Client: The target is a secreted bacterial protein, or possibly one domain of it: MKRLILAALLFFPLASNATTFNCKAIQEGQIDSGSQKSSVETRLDVMDKSMKVSMGGKTWRLGFIGEKSIAKMYATPDGGIAVTYIDNGSDPVFVMRPTNNDGQSALYTLSLCSEI

The starting minibinder is: MEKVIRKLMNVYSEAKKQDDARLLTLTALFMEDAIDEKITEEKGERIVANLRKVVSGRASLETYDELIELGEGNEEAQQYSKALKKEAQ

This is the structural model for those sequences.
């Protein structure tokens, strides 16, 4: 079956690797306070064309939507969550923006990332 | 613009070490502007210079006034710069 061979090539190459990070998400909504709230453990599985984000028992599957300068950008198909990933070789930066229907979004900075 | 973004990442790393959520957020907001080329390299270098003063404990009230001005067109960045200024007073 020709379609089965092509499907096997697309998504199940066992040699394909995700780089996995375990981070802490810091919620942006603290404009009136200088103190950091308790963080939420966040896992990111980064691949060339996709990213999986797990936080608070929820999982999102993001597709690669482009890059600008040294930043790679990923988003859910509906644009409801976007992640900007910047790798400077030692301490990656992840900025996550869930959006609502009004185009307003919270910004989560992800810190204390460890590659697993 | 890559140099500006890399310098902002260094400020971001120091803000994380200081547990300064407002500074972390402000730096991320300016990083987004730099990535989207909503600021010039010259403006970006000015932003970096002022943020370095904040993260190193050398900021004056004028430092925050400049960050507010440099945040023109970015309401979130202006709000965070104003909040940092208020905290410093």
């Amino acid at each position: 079956m020709k379609r089965l061979i092509l499907a096997a090539l697309l998504f199940f190459p066992l040699a394909s690797n995700a780089t996995t990070f375990n981070c802490k998400a810091i919620q942006e909504g603290q404009i009136d306070s200088g103190s950091q709230k308790s963080s939420v453990e966040t896992r990111l599985d980064v691949m060339d064309k996709s990213m999986k984000v797990s936080m608070g028992g929820k999982t999102w599957r993001l597709g690669f939507i482009g890059e600008k300068s040294i930043a790679k950008m990923y988003a859910t198909p509906d644009g409801g969550i976007a992640v900007t990933y910047i790798d400077n070789g030692s301490d990656p930066v992840f900025v996550m923006r869930p959006t609502n229907n009004d185009g307003q979004s919270a910004l989560y900075t992800l810190s204390l990332c460890s590659e697993i | 613009m890559e140099k500006v973004i890399r310098k902002l990442m260094n400020v971001y790393s120091e803000a994380k070490k200081q547990d300064d959520a407002r500074l972390l957020t402000l730096t991320a907001l300016f990083m987004e502007d730099a990535i989207d080329e909503k600021i010039t390299e010259e403006k970006g270098e000015r932003i970096v210079a002022n943020l370095r003063k904040v993260v190193s404990g050398r900021a004056s009230l004028e430092t925050y006034d400049e960050l507010i001005e440099l945040g023109e067109g970015n309401e979130e960045a202006q709000q965070y710069s104003k909040a940092l200024k208020k905290e410093a007073q």

Consultant: Every structure and binding outcome I describe is predicted by computation rather than measured.

Client: I35, on the binder's second helix, rests against target K68, A71 and I86. Does I35Y leave binding unchanged?

Consultant: No, predicted binding drops sharply. The mutant cannot be placed reliably on the target, so its contacts are unknown. Tyrosine's long ring and polar hydroxyl may not fit a spot that suits a compact hydrocarbon. I35 stays.

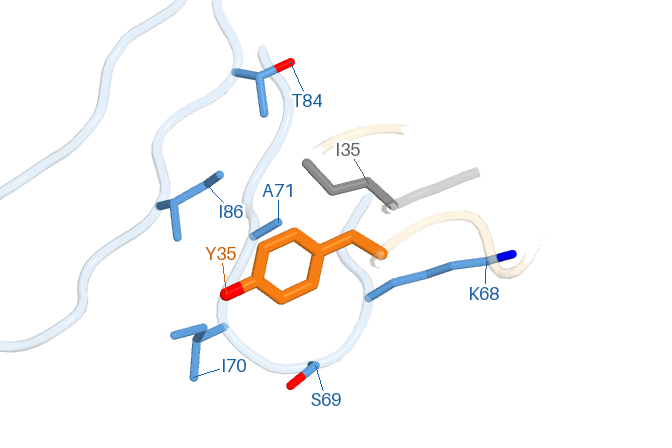
I35Y near target K68, A71 and I86, with the old side chain gray, the new one orange and target residues blue. Only one of the repeated predictions is pictured each time, with dashes for its possible hydrogen bonds; only those that persist from model to model count as bonds in the text.

Client: Binder E2, at the start of the first helix, lies against target I70. Is E2R enhancing, neutral or detrimental for affinity?

Consultant: Detrimental, by prediction. Arginine only grazes target S69, and binder R6 also loses its contact with I70. Two arginines a helical turn apart may repel each other and disturb that packing.

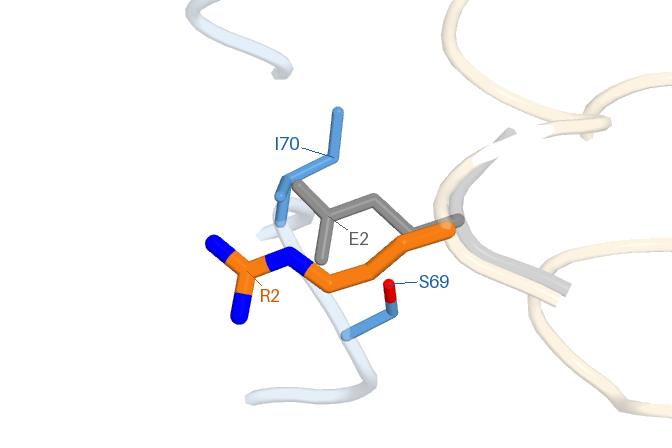
E2R beside target S69 and I70.

Client: E32, on the binder's second helix, forms a salt bridge with target R97. Does E32D strengthen binding?

Consultant: No, modelled binding gets weaker, and the mutant's placement is too uncertain to read contacts from. Aspartate keeps the charge but is one carbon shorter, which suggests that the acid needs glutamate's reach to meet R97.

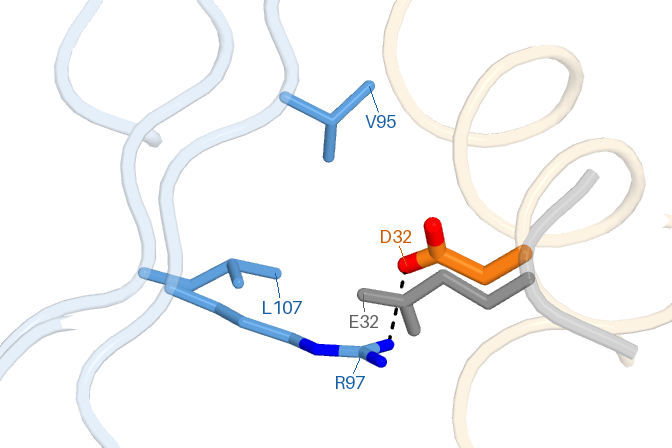
E32D with target V95, R97 and L107.

Client: Binder K16, late in the first helix, pairs its charge with target D91. Is K16H worth synthesizing if I want tighter binding?

Consultant: Yes, likely so: predicted binding improves, and this mutant becomes the baseline. Histidine hydrogen-bonds to the backbone of target K24 and nestles against I26, S111 and L112. Binder Y12, L24 and A83 gain contacts with target S111, I26 and I31 respectively. A ring that both packs and hydrogen-bonds seems to outweigh the lost links from binder positions 13 and 16 to D91.

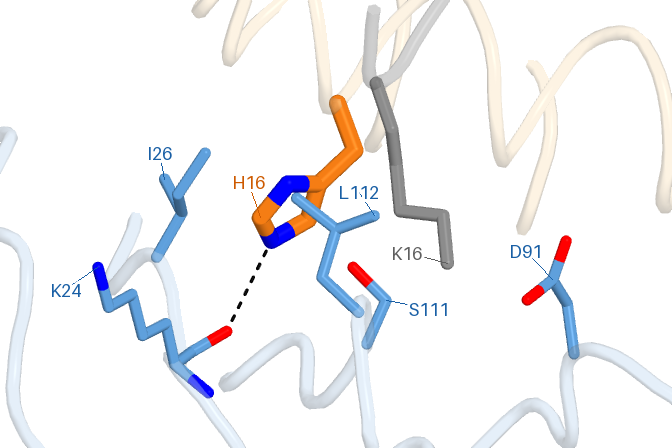
K16H among target K24, I26, D91, S111 and L112.

Client: R6, in the binder's first helix, leans on target I70. Would R6E bind any differently from the baseline?

Consultant: No, essentially no differently in the prediction, so R6 is retained. Glutamate lies against target N88 instead. Since reversing the charge matters so little, this position probably does not depend on being positive.

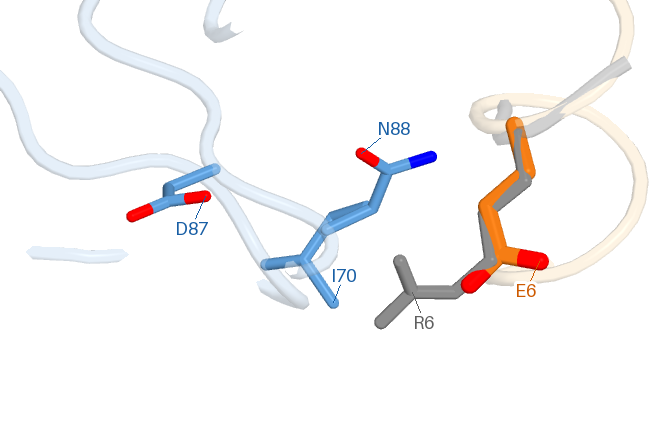
R6E near target I70, D87 and N88.

Client: Binder K17, on the same helix, has no consistent contact with the target. Does K17Y leave binding unchanged?

Consultant: No, computed binding goes down. Tyrosine finds no lasting partner either. Binder M31 gains contact with target V93, but binder Y12 loses target S111, and H16 loses its hydrogen bond to the target's K24 backbone. The harm looks indirect, perhaps from a bulky neighbor shifting the histidine.

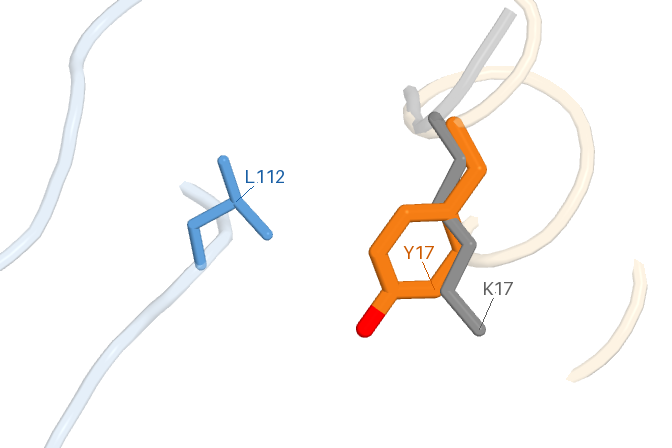
K17Y with target L112.

Client: Returning to binder E2 and its contact with target I70, how would you classify E2A: enhancing, neutral or detrimental?

Consultant: Detrimental to predicted affinity. Alanine only brushes target S69 and I70. Binder Q79 picks up target I31, but the bond from binder H16 to the target's K24 backbone disappears. Both a short side chain and a long positive one fall short here, so glutamate may offer a useful combination of length and charge.

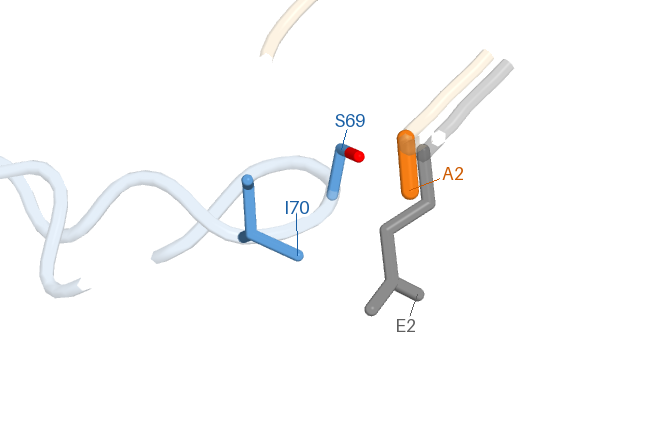
E2A beside target S69 and I70.

Client: A28, in the binder's second helix, only just reaches target V95. Does A28L strengthen binding?

Consultant: No, binding is predicted to get much weaker. Leucine does press against target V95 and T109, but binder Y12 and L24 lose their contacts with target S111 and I26. The extra bulk probably props the surfaces apart. A light contact need not mean there is room to fill.

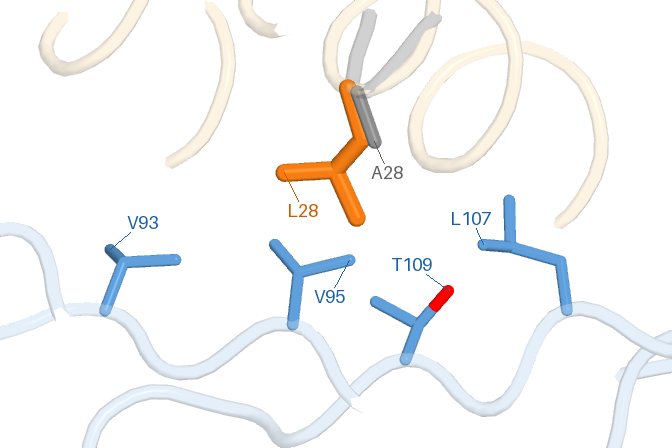
A28L facing target V93, V95, L107 and T109.

Client: Binder A21 sits near the start of the second helix, against target E28 and K37. Is A21P worth making for tighter binding?

Consultant: No, it is expected to bind worse. Proline merely skims target I26 and E28, while binder Y12 and L24 again come away from target S111 and I26. Its ring restricts the backbone and may alter how this end of the helix sits.

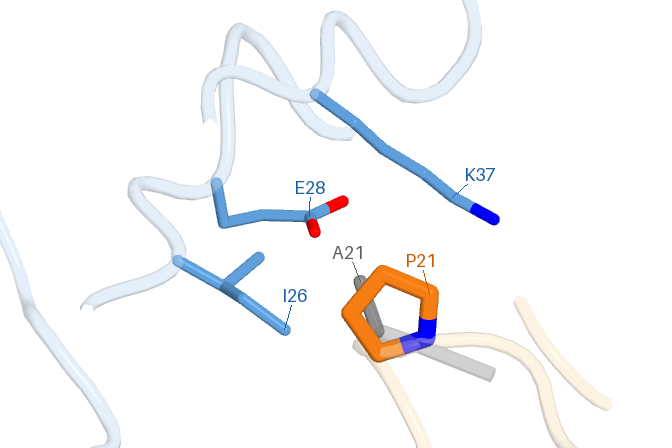
A21P near target I26, E28 and K37.

Client: Y12, in the binder's first helix, touches target V93 and S111. Would Y12L bind any differently from the baseline?

Consultant: Yes, more strongly in the prediction, so Y12L joins K16H in the baseline. Leucine keeps target V93 and trades S111 for T109, and binder M9 gains target P92. Binder H16 loses its bond to the target's K24 backbone, and binder M31 loses target I86. A smaller, nonpolar side chain may settle against these strands well enough to compensate.

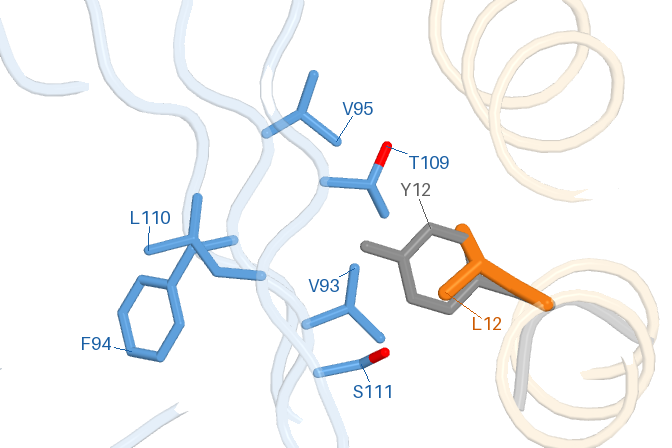
Y12L with target V93, V95, T109 and S111.

Client: Binder H16 now contacts target K24, I26, S111 and L112, with a hydrogen bond to S111. Does H16Q leave binding unchanged?

Consultant: No, modelled binding falls. Glutamine preserves the S111 hydrogen bond and the L112 contact but lets go of K24 and I26. That suggests hydrogen bonding alone is insufficient, and that histidine's flat ring supplies valuable packing.

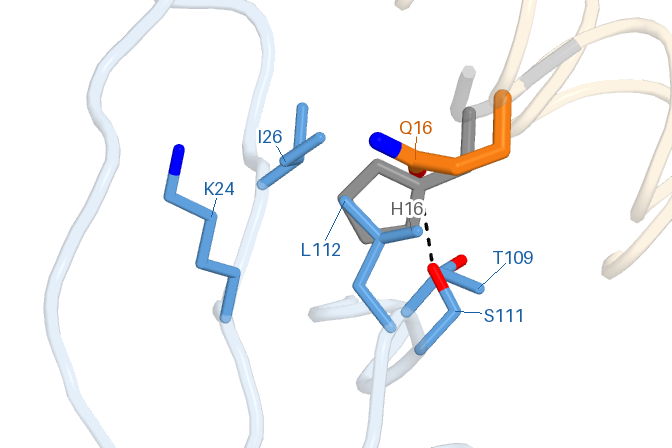
H16Q among target K24, I26, S111 and L112.

Client: L24, on the binder's second helix, lies against target I26 and T109. Is L24S enhancing, neutral or detrimental?

Consultant: Strongly enhancing, by prediction, and it enters the baseline. Serine still touches T109. Binder S13 gains a hydrogen bond to target S111, while binder H16 exchanges its S111 bond for hydrogen bonding with target K24, involving the backbone of each. Binder D19 loses its packing and salt bridge with target K37. The new bonds lie away from the change, so removing bulk plausibly lets the first helix seat better.

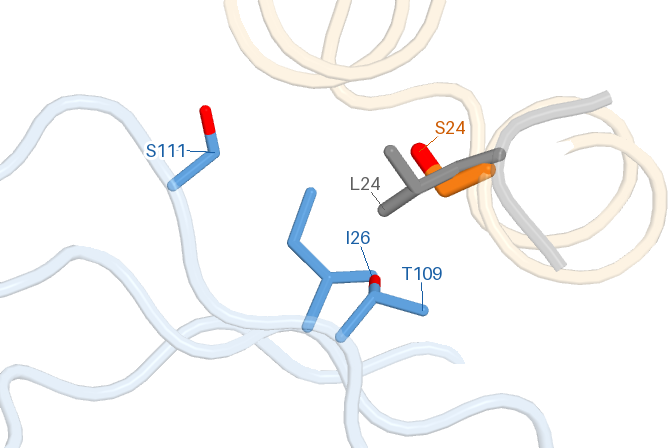
L24S beside target I26, T109 and S111.

Client: I68, in the binder's fourth helix, makes no regular contact with the target. Does I68M strengthen binding?

Consultant: No, computed binding stays about the same, and I68 is kept. Methionine does not engage the target either, as one might expect of a conservative swap away from the interface.

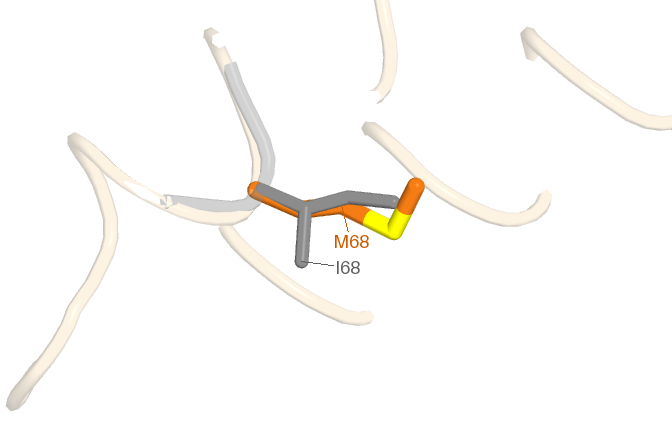
I68M, with no target residue close enough to draw.

Client: Binder S13, on the first helix, has that hydrogen bond to target S111. Is S13K worth synthesizing for tighter binding?

Consultant: Probably not; predicted binding looks unchanged, so the baseline stands. Lysine forms a salt bridge with target D91, hydrogen-bonds to its backbone and touches V93 and L112. Binder H16 regains its bond to target S111, and binder R6 rearranges at target N88. The cost of immobilizing lysine and stripping away its water may cancel the gains.

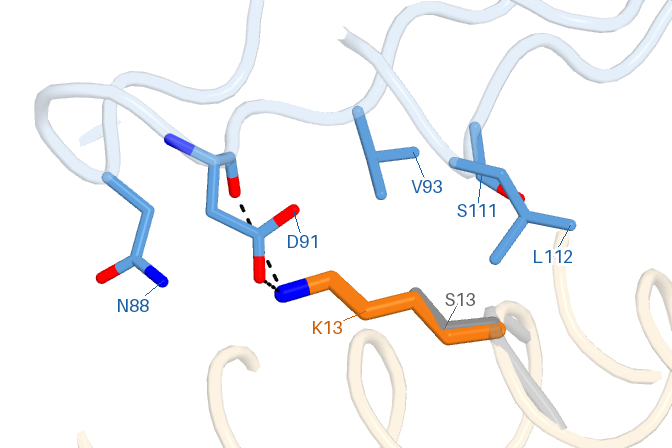
S13K near target D91, V93, S111 and L112.

Client: A83, on the binder's fifth helix, meets target I31. Would A83K bind any differently from the baseline?

Consultant: No, the prediction is essentially the same, and A83 remains. Lysine makes a salt bridge with target E28, but binder R22 and Y80 lose their respective hydrogen bond and packing with target I31, and binder A21 loses target K37. It looks like an even trade.

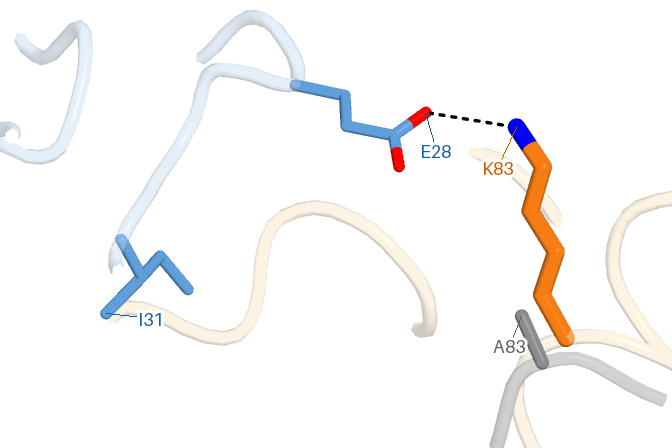
A83K with target E28 and I31.

Client: T25, in the binder's second helix, lightly brushes target E28, L107 and T109. Does T25S leave binding unchanged?

Consultant: Yes, about unchanged as modelled, so it is not carried forward. Serine makes the same glancing contacts, suggesting that threonine's methyl adds little. Binder R22's hydrogen bond and A83's contact with target I31 go, as does binder E32's packing against target R97. The contacts don't explain why those losses cost so little.

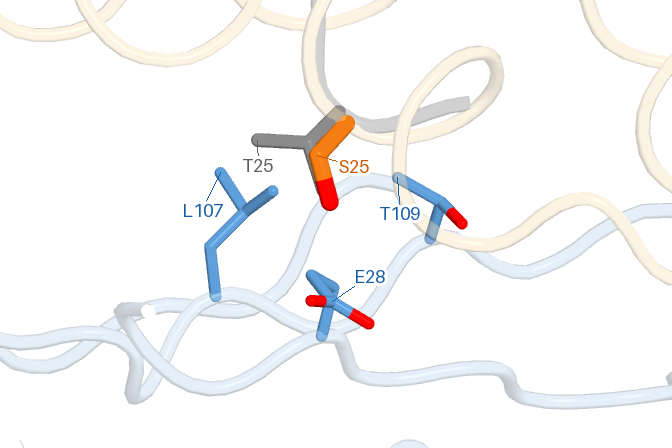
T25S facing target E28, L107 and T109.

Client: Back at binder A21, which rests on target E28 and K37, would you call A21I enhancing, neutral or detrimental?

Consultant: Detrimental to expected affinity. Isoleucine contacts target I26, E28 and Q36, but binder S24 comes off target T109. Both proline and isoleucine fare worse than alanine, so a small, helix-friendly residue probably lets this region sit closest.

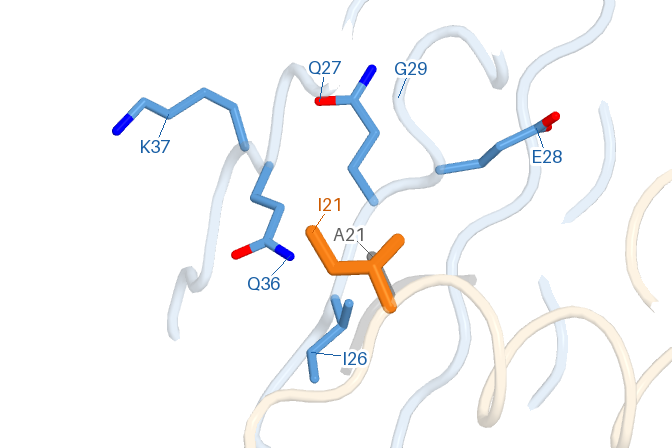
A21I among target I26, E28, Q36 and K37.

Client: Which design comes out best overall?

Consultant: K16H+Y12L+L24S, which has a confidently modelled interface and is predicted to bind far better than the start: MEKVIRKLMNVLSEAHKQDDARLSTLTALFMEDAIDEKITEEKGERIVANLRKVVSGRASLETYDELIELGEGNEEAQQYSKALKKEAQ

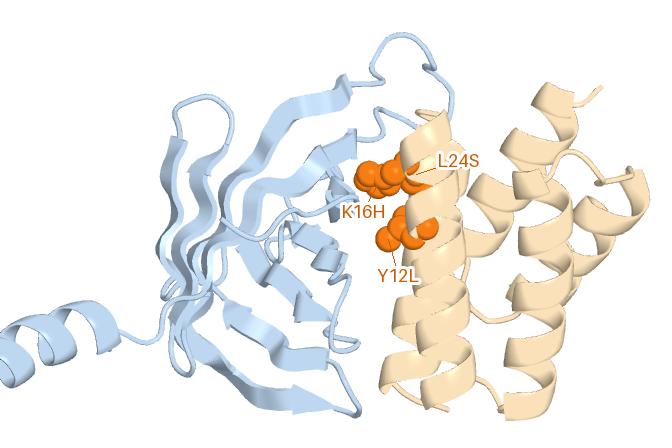
The final complex, with the target pale blue, the binder pale orange and the side chains of K16H+Y12L+L24S as orange spheres.

Client: What does this target want from a binder?

Consultant: The predictions favor moderately sized nonpolar side chains along its strands and adjoining loops. Binder I5 covers target I70, while binder M9, L12, M31 and I35 spread over target A71, I86, P92, V93 and T109. Binder Y80 and A83 meet target I31. At binder position 16, histidine is preferred to lysine or glutamine, apparently because it combines ring packing with backbone hydrogen bonds.

They also favor keeping glutamate at binder positions 2 and 32. Acids meet the target's positive residues: binder E32 and E76 pair with R97, D36 with K68, and D19 with K24, although of these pairings only E32's is probed by a change.

Binder positions 21, 24 and 28 do best small, as alanine, serine and alanine. The predictions argue against bulk there, proline at 21, and tyrosine at 12, 17 or 35. Extra salt bridges from 13 or 83 bring no computed gain, so judge each new contact alongside what it displaces.